# Shaping a minibinder against a Clostridium membrane protein

Our target was a predicted membrane protein from Clostridium, possibly just one domain of it. The site combined a few strands, a short helix and an acidic loop that also carried hydrophobic side chains.

Here is the target: MKKLFIILFSIIMISFNGCRANSSELIENDNSKNNAKLVEAIFAVTGLDNSNEDKYTYYYEDLNDDGVDEVIVCLWGADFGGDESKTMIIFAQRDEGYEYISKTKNINGPIYITDNITNGYRDIVVNAISETKNNNFNVILKYVDETYPVNAATSEEVDINNINIKDKLADDLTDDFGMNLQSVMDS

And here is the starting binder, with 67 residues in three helices: SAQIEFNFYRRQIRAAQPNIDLRPEFSDDLRAELQALVDQMKAHLAAGQFDEVEALIQEYKAKVRAA

This is the structural model for those sequences.
């Protein structure tokens, strides 16, 4: 009887250890050195320099299933049309840094990564900001011509309930978790 | 699904340390308060307690907005 309980307990521990590996990596804090390199990549794409009026946040997601996460950056502030409309920049991670993929304006949260694949990349659902619609509406962004769309407001409207979701990246995009878009000189 | 919720909260928590460190307008007292909230978020997430993580995230946001 005691030997059977030990075996069952060991089986449970093995299953927990498998889950622990993913959880351990995902709970670790991000490194501020990595943020400095990301800010440099953002400046290269946007032509901005140090500004203490803009904010950003970022998410890691493997959009093309190649085993290397892309970086999905959301930016807001005076250089991006204010706090209510966000810009999303996507980078591929490379050995030497970040490679630009796309820049999409007029987005807000929530942001979803779908199970739908277009040209090897997962479709992305965002809220779109448009002057012609007073309500939040979801649009789907598809990888076409080696990029994602430049403007969410003119992208295809979708019902999120009809789409299989892989991940939810953000609920909202507010200053509460925003970092200052500034180059950090140290480290 | 539970995996989607776990990944969502993990992303929020994982970005919190750079948020605390890279906002020069945060006072030392605010940084300490926010860090304590993040530490509690991590413990609750590791235990699968999503409602507790959400409540702590809302408390974090309220402290940032009040500053």
């Amino acid at each position: 009887m005691k030997k059977l309980f030990i075996i069952l307990f060991s089986i449970i521990m093995i299953s927990f250890n498998g889950c622990r590996a993913n959880s351990s990596e995902l709970i670790e804090n991000d490194n501020s050195k990595n943020n400095a390199k990301l800010v440099e990549a953002i400046f290269a794409v946007t032509g901005l320099d140090n500004s203490n009026e803009d904010k950003y946040t970022y998410y890691y997601e493997d959009l093309n299933d190649d085993g290397v996460d892309e970086v999905i950056v959301c930016l807001w502030g005076a250089d991006f049309g204010g706090d209510e409309s966000k810009t999303m920049i996507i980078f591929a991670q490379r050995d030497e840094g970040y490679e630009y993929i796309s820049k999409t304006k007029n987005i807000n949260g929530p942001i979803y990564i779908t199970d739908n694949i277009t040209n090897g990349y997962r479709d992305i659902v965002v809220n779109a900001i448009s002057e012609t619609k007073n309500n939040n509406f979801n649009v789907i962004l598809k990888y076409v011509d080696e990029t994602y769309p430049v403007n969410a407001a003119t992208s295809e409207e979708v019902d999120i309930n009809n789409i299989n979701i892989k991940d939810k990246l953000a609920d909202d995009l507010t200053d509460d978790f925003g970092m200052n878009l500034q180059s950090v000189m140290d480290s | 699904s539970a995996q989607i919720e776990f990944n969502f909260y993990r992303r929020q928590i994982r970005a919190a340390q750079p948020n605390i460190d890279l906002r020069p307008e945060f006072s030392d007292d605010l940084r300490a308060e926010l860090q304590a909230l993040v530490d509690q978020m991590k413990a609750h997430l590791a235990a699968g307690q999503f409602d507790e993580v959400e409540a702590l995230i809302q408390e974090y946001k309220a402290k940032v907005r009040a500053a």

Every structure and binding outcome you will meet was computed by structure prediction, and none was measured. Each mutant was compared with the parent, meaning the best design up to that point.

## 1. E25Y

Following E25Y, predicted binding was reduced. This glutamate in the binder's loop had only grazed target N180, yet the tyrosine mutant could not be placed reliably. So faint a contact explained little, and the parent stayed.

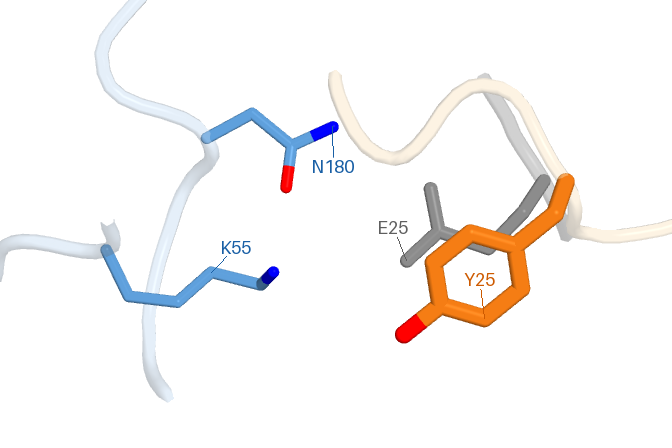
E25Y laid onto the parent's pose near target K55 and N180, with the old side chain gray, the new one orange and target residues blue. Throughout, dashed lines are the polar contacts of just the one model drawn; only those that persist from model to model count as bonds in the text.

## 2. Y60H

The sequence containing Y60H was predicted to bind more loosely. In binder helix 3, the tyrosine had rested against target F177; with histidine, the binding mode became uncertain. A smaller, more polar ring probably covered that phenylalanine less well, and the change was dropped.

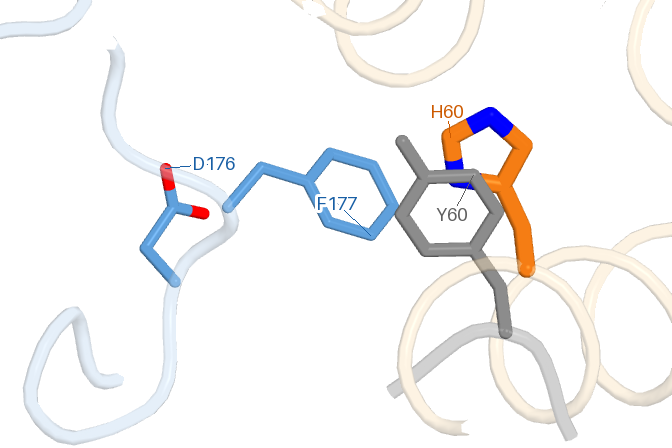
Y60H beside target D176 and F177.

## 3. L22I

L22I, at the end of binder helix 1, weakened modelled binding. Leucine had leaned on target N35, whereas isoleucine gave no dependable pose. Its branching close to the backbone may have fitted poorly here, so leucine remained.

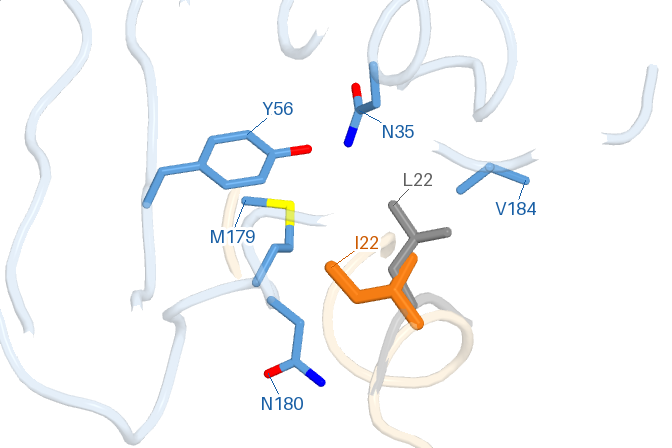
L22I overlaid on the parent's pose near target N35, M179 and N180.

## 4. F8E+R23S+Y60G

What happened with F8E+R23S+Y60G was that predicted binding went down. Binder F8 had lain across target K168 to D171, binder R23 had hydrogen-bonded to the backbone of target D175 and G178, and binder Y60 had met target F177. The mutant had no clear pose and was discarded, with no single change identifiable as the cause.

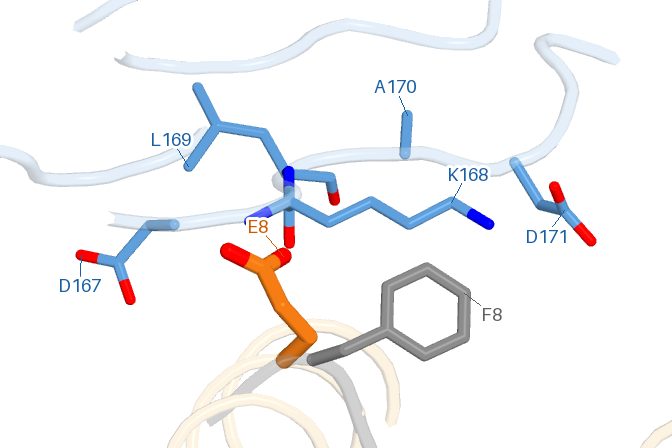
F8E overlaid on the parent's pose beside target D167 to D171.

## 5. P18Y+N19H+K42Y

Following P18Y+N19H+K42Y, computed binding was reduced. Binder P18 had touched target D30, N35 and M179, while binder N19 had bonded to the backbone of target F177 and G178. In binder helix 2, K42 had reached target I27 and N29. Three aromatic rings may have crowded the interface, though no reliable complex emerged to show it. The parent stayed.

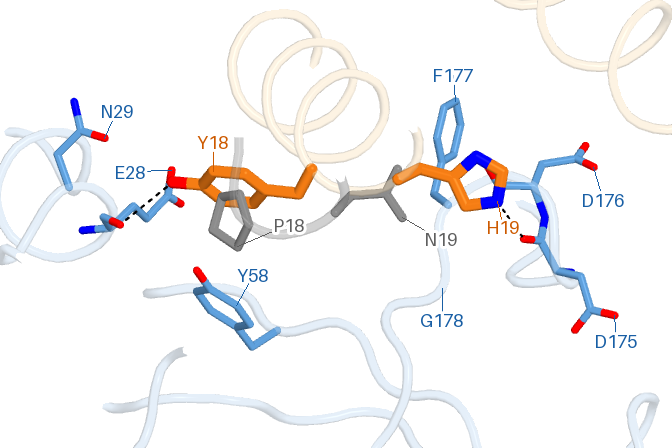
P18Y+N19H near target Y58, F177 and G178.

## 6. P18V

The sequence containing P18V was predicted to bind far more tightly. Valine kept proline's contact with target M179 and gave up target D30 and N35. Nearby, binder R14 gained packing and a backbone hydrogen bond at target Y58, and binder A15 met target F177, although binder Q17 stopped resting on target N29.

Why so large an effect? Proline lacks the backbone hydrogen that a regular helix needs, so valine plausibly let helix 1 settle better while keeping the position hydrophobic. This mutant became the parent.

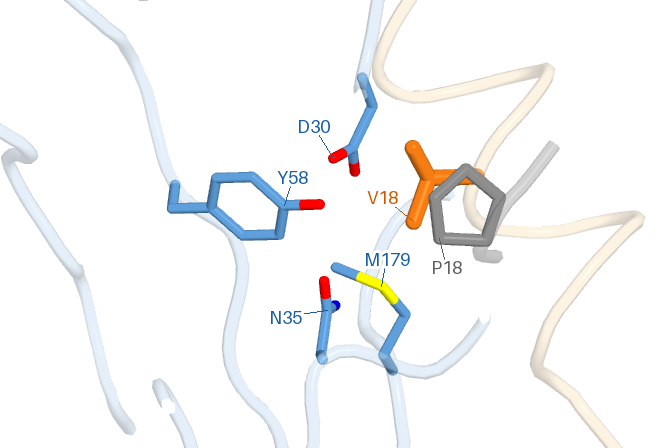
P18V among target D30, N35, Y58 and M179.

## 7. A46V+R65T

A46V+R65T, in binder helices 2 and 3, greatly weakened predicted binding. A46 had only brushed target L26, but R65 had formed a salt bridge with target D176. Neither replacement held a steady contact, and binder K61 lost its bridge to target D172 too. Poorer charge pairing was a likely cause, and neither change was kept.

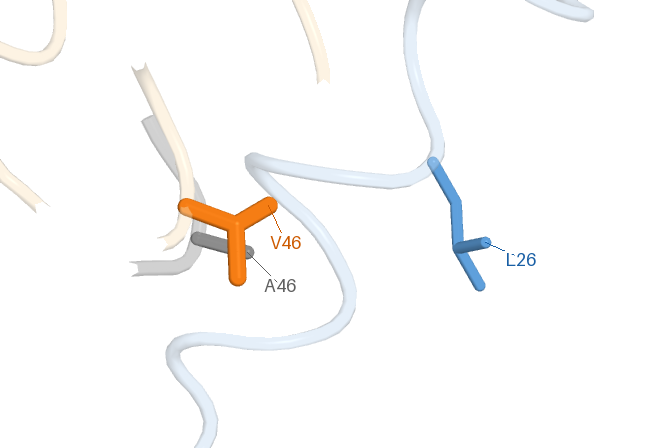
A46V near target L26.

## 8. R10K+R23M

With R10K+R23M, expected binding went sharply down. Binder R10 had lain along target L26 to E28, and binder R23 had bonded to the acidic loop's backbone. Methionine's side chain could not donate those bonds, which may have mattered, but the discarded mutant gave no trustworthy pose to inspect.

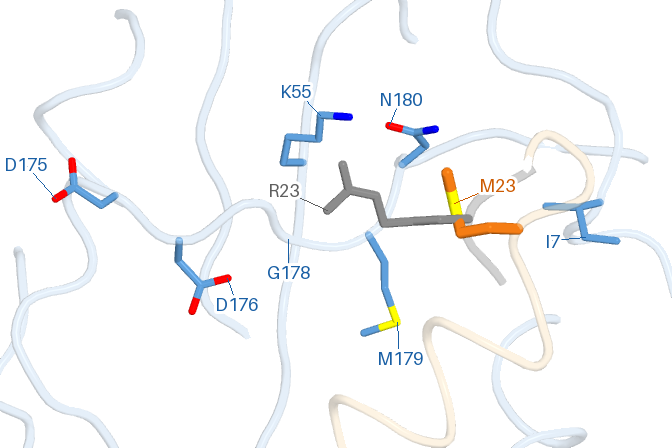
R23M near target K55, D175 and G178.

## 9. F8Q+R14K

Following F8Q+R14K, predicted binding was greatly reduced. Binder F8 had covered target K168 to D171, and binder R14 had bridged to target E28 and D30 while bonding to target Y58. Lysine kept the charge but had fewer ways to hydrogen-bond, and glutamine lacked the ring. Either could have left the pose unresolved, and the parent stayed.

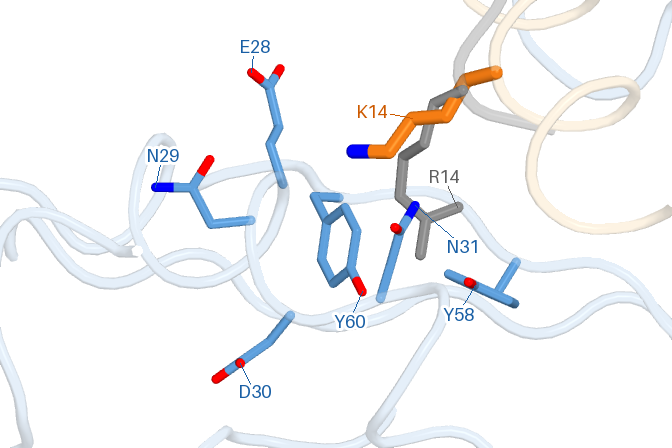
R14K among target E28, D30, Y58 and Y60.

## 10. F6A+F8S

The sequence containing F6A+F8S was modelled as binding far more loosely. Binder helix 1 lost two rings, one from target L26 and one from target K168 to D171, and no convincing pose remained. Small side chains presumably left those surfaces uncovered. Both phenylalanines were retained.

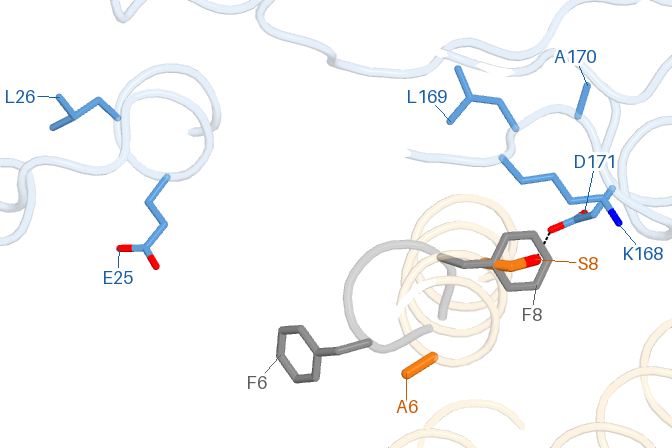
F6A+F8S near target L26 and K168 to D171.

## 11. R11W+P24G+R65K

R11W+P24G+R65K in the binder greatly weakened computed binding. Tryptophan lay against target Y59 and Y60 but lost arginine's salt bridges to target E61 and D167. Glycine lost proline's glancing contacts with target N180 and Q182, and lysine, despite its charge, did not hold target D176. These effects could not be separated, and all three changes were dropped.

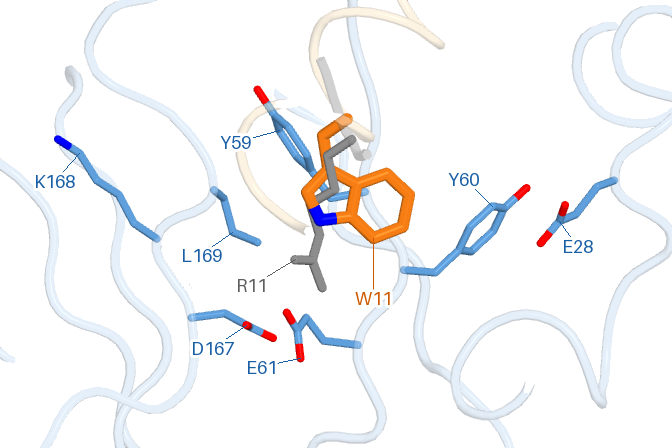
R11W among target Y59, Y60, E61 and D167.

## 12. L22G

What happened with L22G was that predicted binding roughly stayed put. Leucine's packing against target N34 and N35 gave way to a backbone-to-backbone hydrogen bond with target N180, apparently an even trade. Recall isoleucine here: an awkward side chain seemed to cost more than having none. The parent was unchanged.

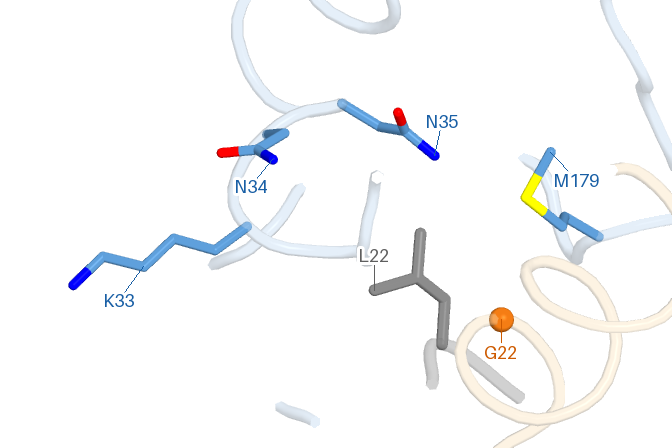
L22G near target N34, N35 and M179.

## 13. F6Q+K42L+R65F

Following F6Q+K42L+R65F, modelled binding was much reduced. The original binder residues had touched target L26, I27 and D176 respectively, and the mutant could not be placed with confidence. Losing a hydrophobic contact and a salt bridge together may have been responsible. The mutant was set aside.

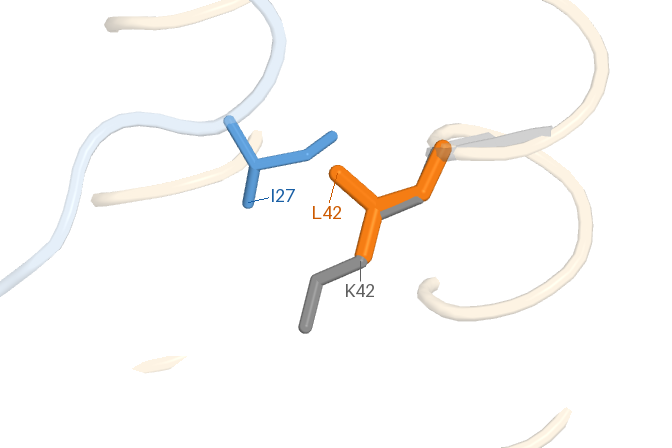
K42L overlaid on the parent's pose beside target I27.

## 14. A16L+R23I

The sequence containing A16L+R23I was expected to bind far more loosely. Binder A16 had sat against target F177, where leucine may have been too bulky, and isoleucine could not reproduce binder R23's bonds to target D175 and G178. No reliable pose distinguished these explanations, and the parent stayed.

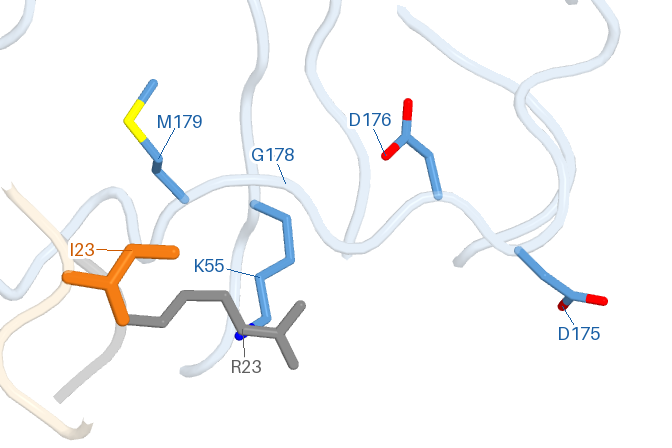
R23I near target K55, D175 and G178.

## 15. A15T+L22G+K42A

A15T+L22G+K42A in the binder strengthened predicted binding. Threonine kept alanine's contact with target F177, glycine again bonded to the backbone of target N180, and binder position 42 switched from target I27 to N22. Binder R23 also gained a hydrogen bond to target N180.

Since L22G alone had been about neutral, the gain presumably needed at least one of its companions. All three passed into the new parent.

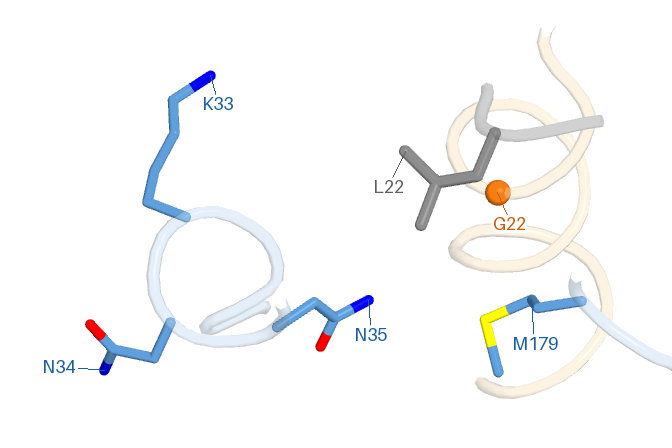
L22G in this mutant, near target K33, N34, N35 and M179.

## 16. A43S

With A43S, computed binding stayed about where it was. Neither residue at this position in binder helix 2 touched the target steadily. Binder Q12 lost its contact with target F177, and binder R23 its bond to target N180, at little apparent cost. Alanine remained.

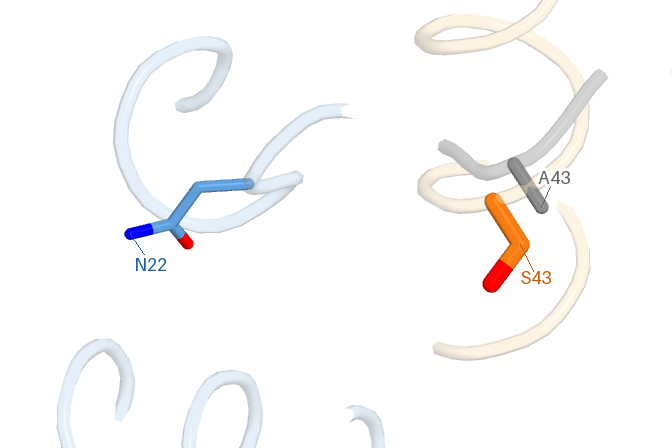
A43S with target N22.

## 17. R11T+P24K

Following R11T+P24K, predicted binding was enhanced. Threonine gave up arginine's salt bridges to target E61 and D167 and rested on target Y59, while lysine in the binder's loop made no lasting contact.

The pose shifted. Binder Q12, R14 and N19 gained hydrogen bonds to the backbone of target L169, L26 and F177 respectively, while other contacts disappeared, including binder G22's bond to target N180. Perhaps small threonine allowed a seating that arginine and tryptophan did not, but neither change was tested alone. Both were kept.

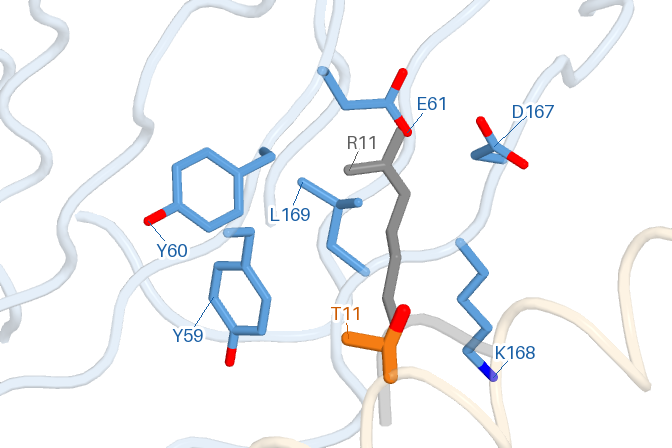
R11T among target Y59, E61, D167 and L169.

## What this target wants from a binder

The best design carried R11T+A15T+P18V+L22G+P24K+K42A. It had a confidently modelled interface and was predicted to bind far better than the start.

Here is its sequence: SAQIEFNFYRTQIRTAQVNIDGRKEFSDDLRAELQALVDQMAAHLAAGQFDEVEALIQEYKAKVRAA

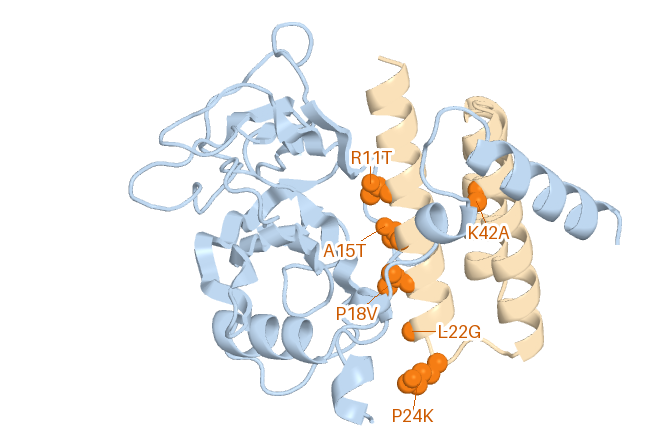
The final complex, with the target pale blue, the binder pale orange and the changed side chains as orange spheres.

So what should you take away? The predictions favored an interface carried by binder helix 1, with aromatic F6 on target L26, aromatic F8 across target K168 to D171, and hydrophobic V18 against target Y58 and M179. Valine in place of proline was the only gain traced to a single change. Target F177 was the hub, surrounded by binder Q12, Y60 and K61 and the compact T15 and A16.

Along the acidic loop, the predictions favored hydrogen-bond donors at binder N19 and R23 for the target's backbone, and positive charges at binder K61 and R65 for target D172 and D176. Small residues suited binder positions 11, 22 and 42, at least in combination.

They disfavored E25Y, Y60H and L22I in the binder, as well as every mutant that replaced binder F8, R23 or R65, although those three were only ever changed alongside other residues.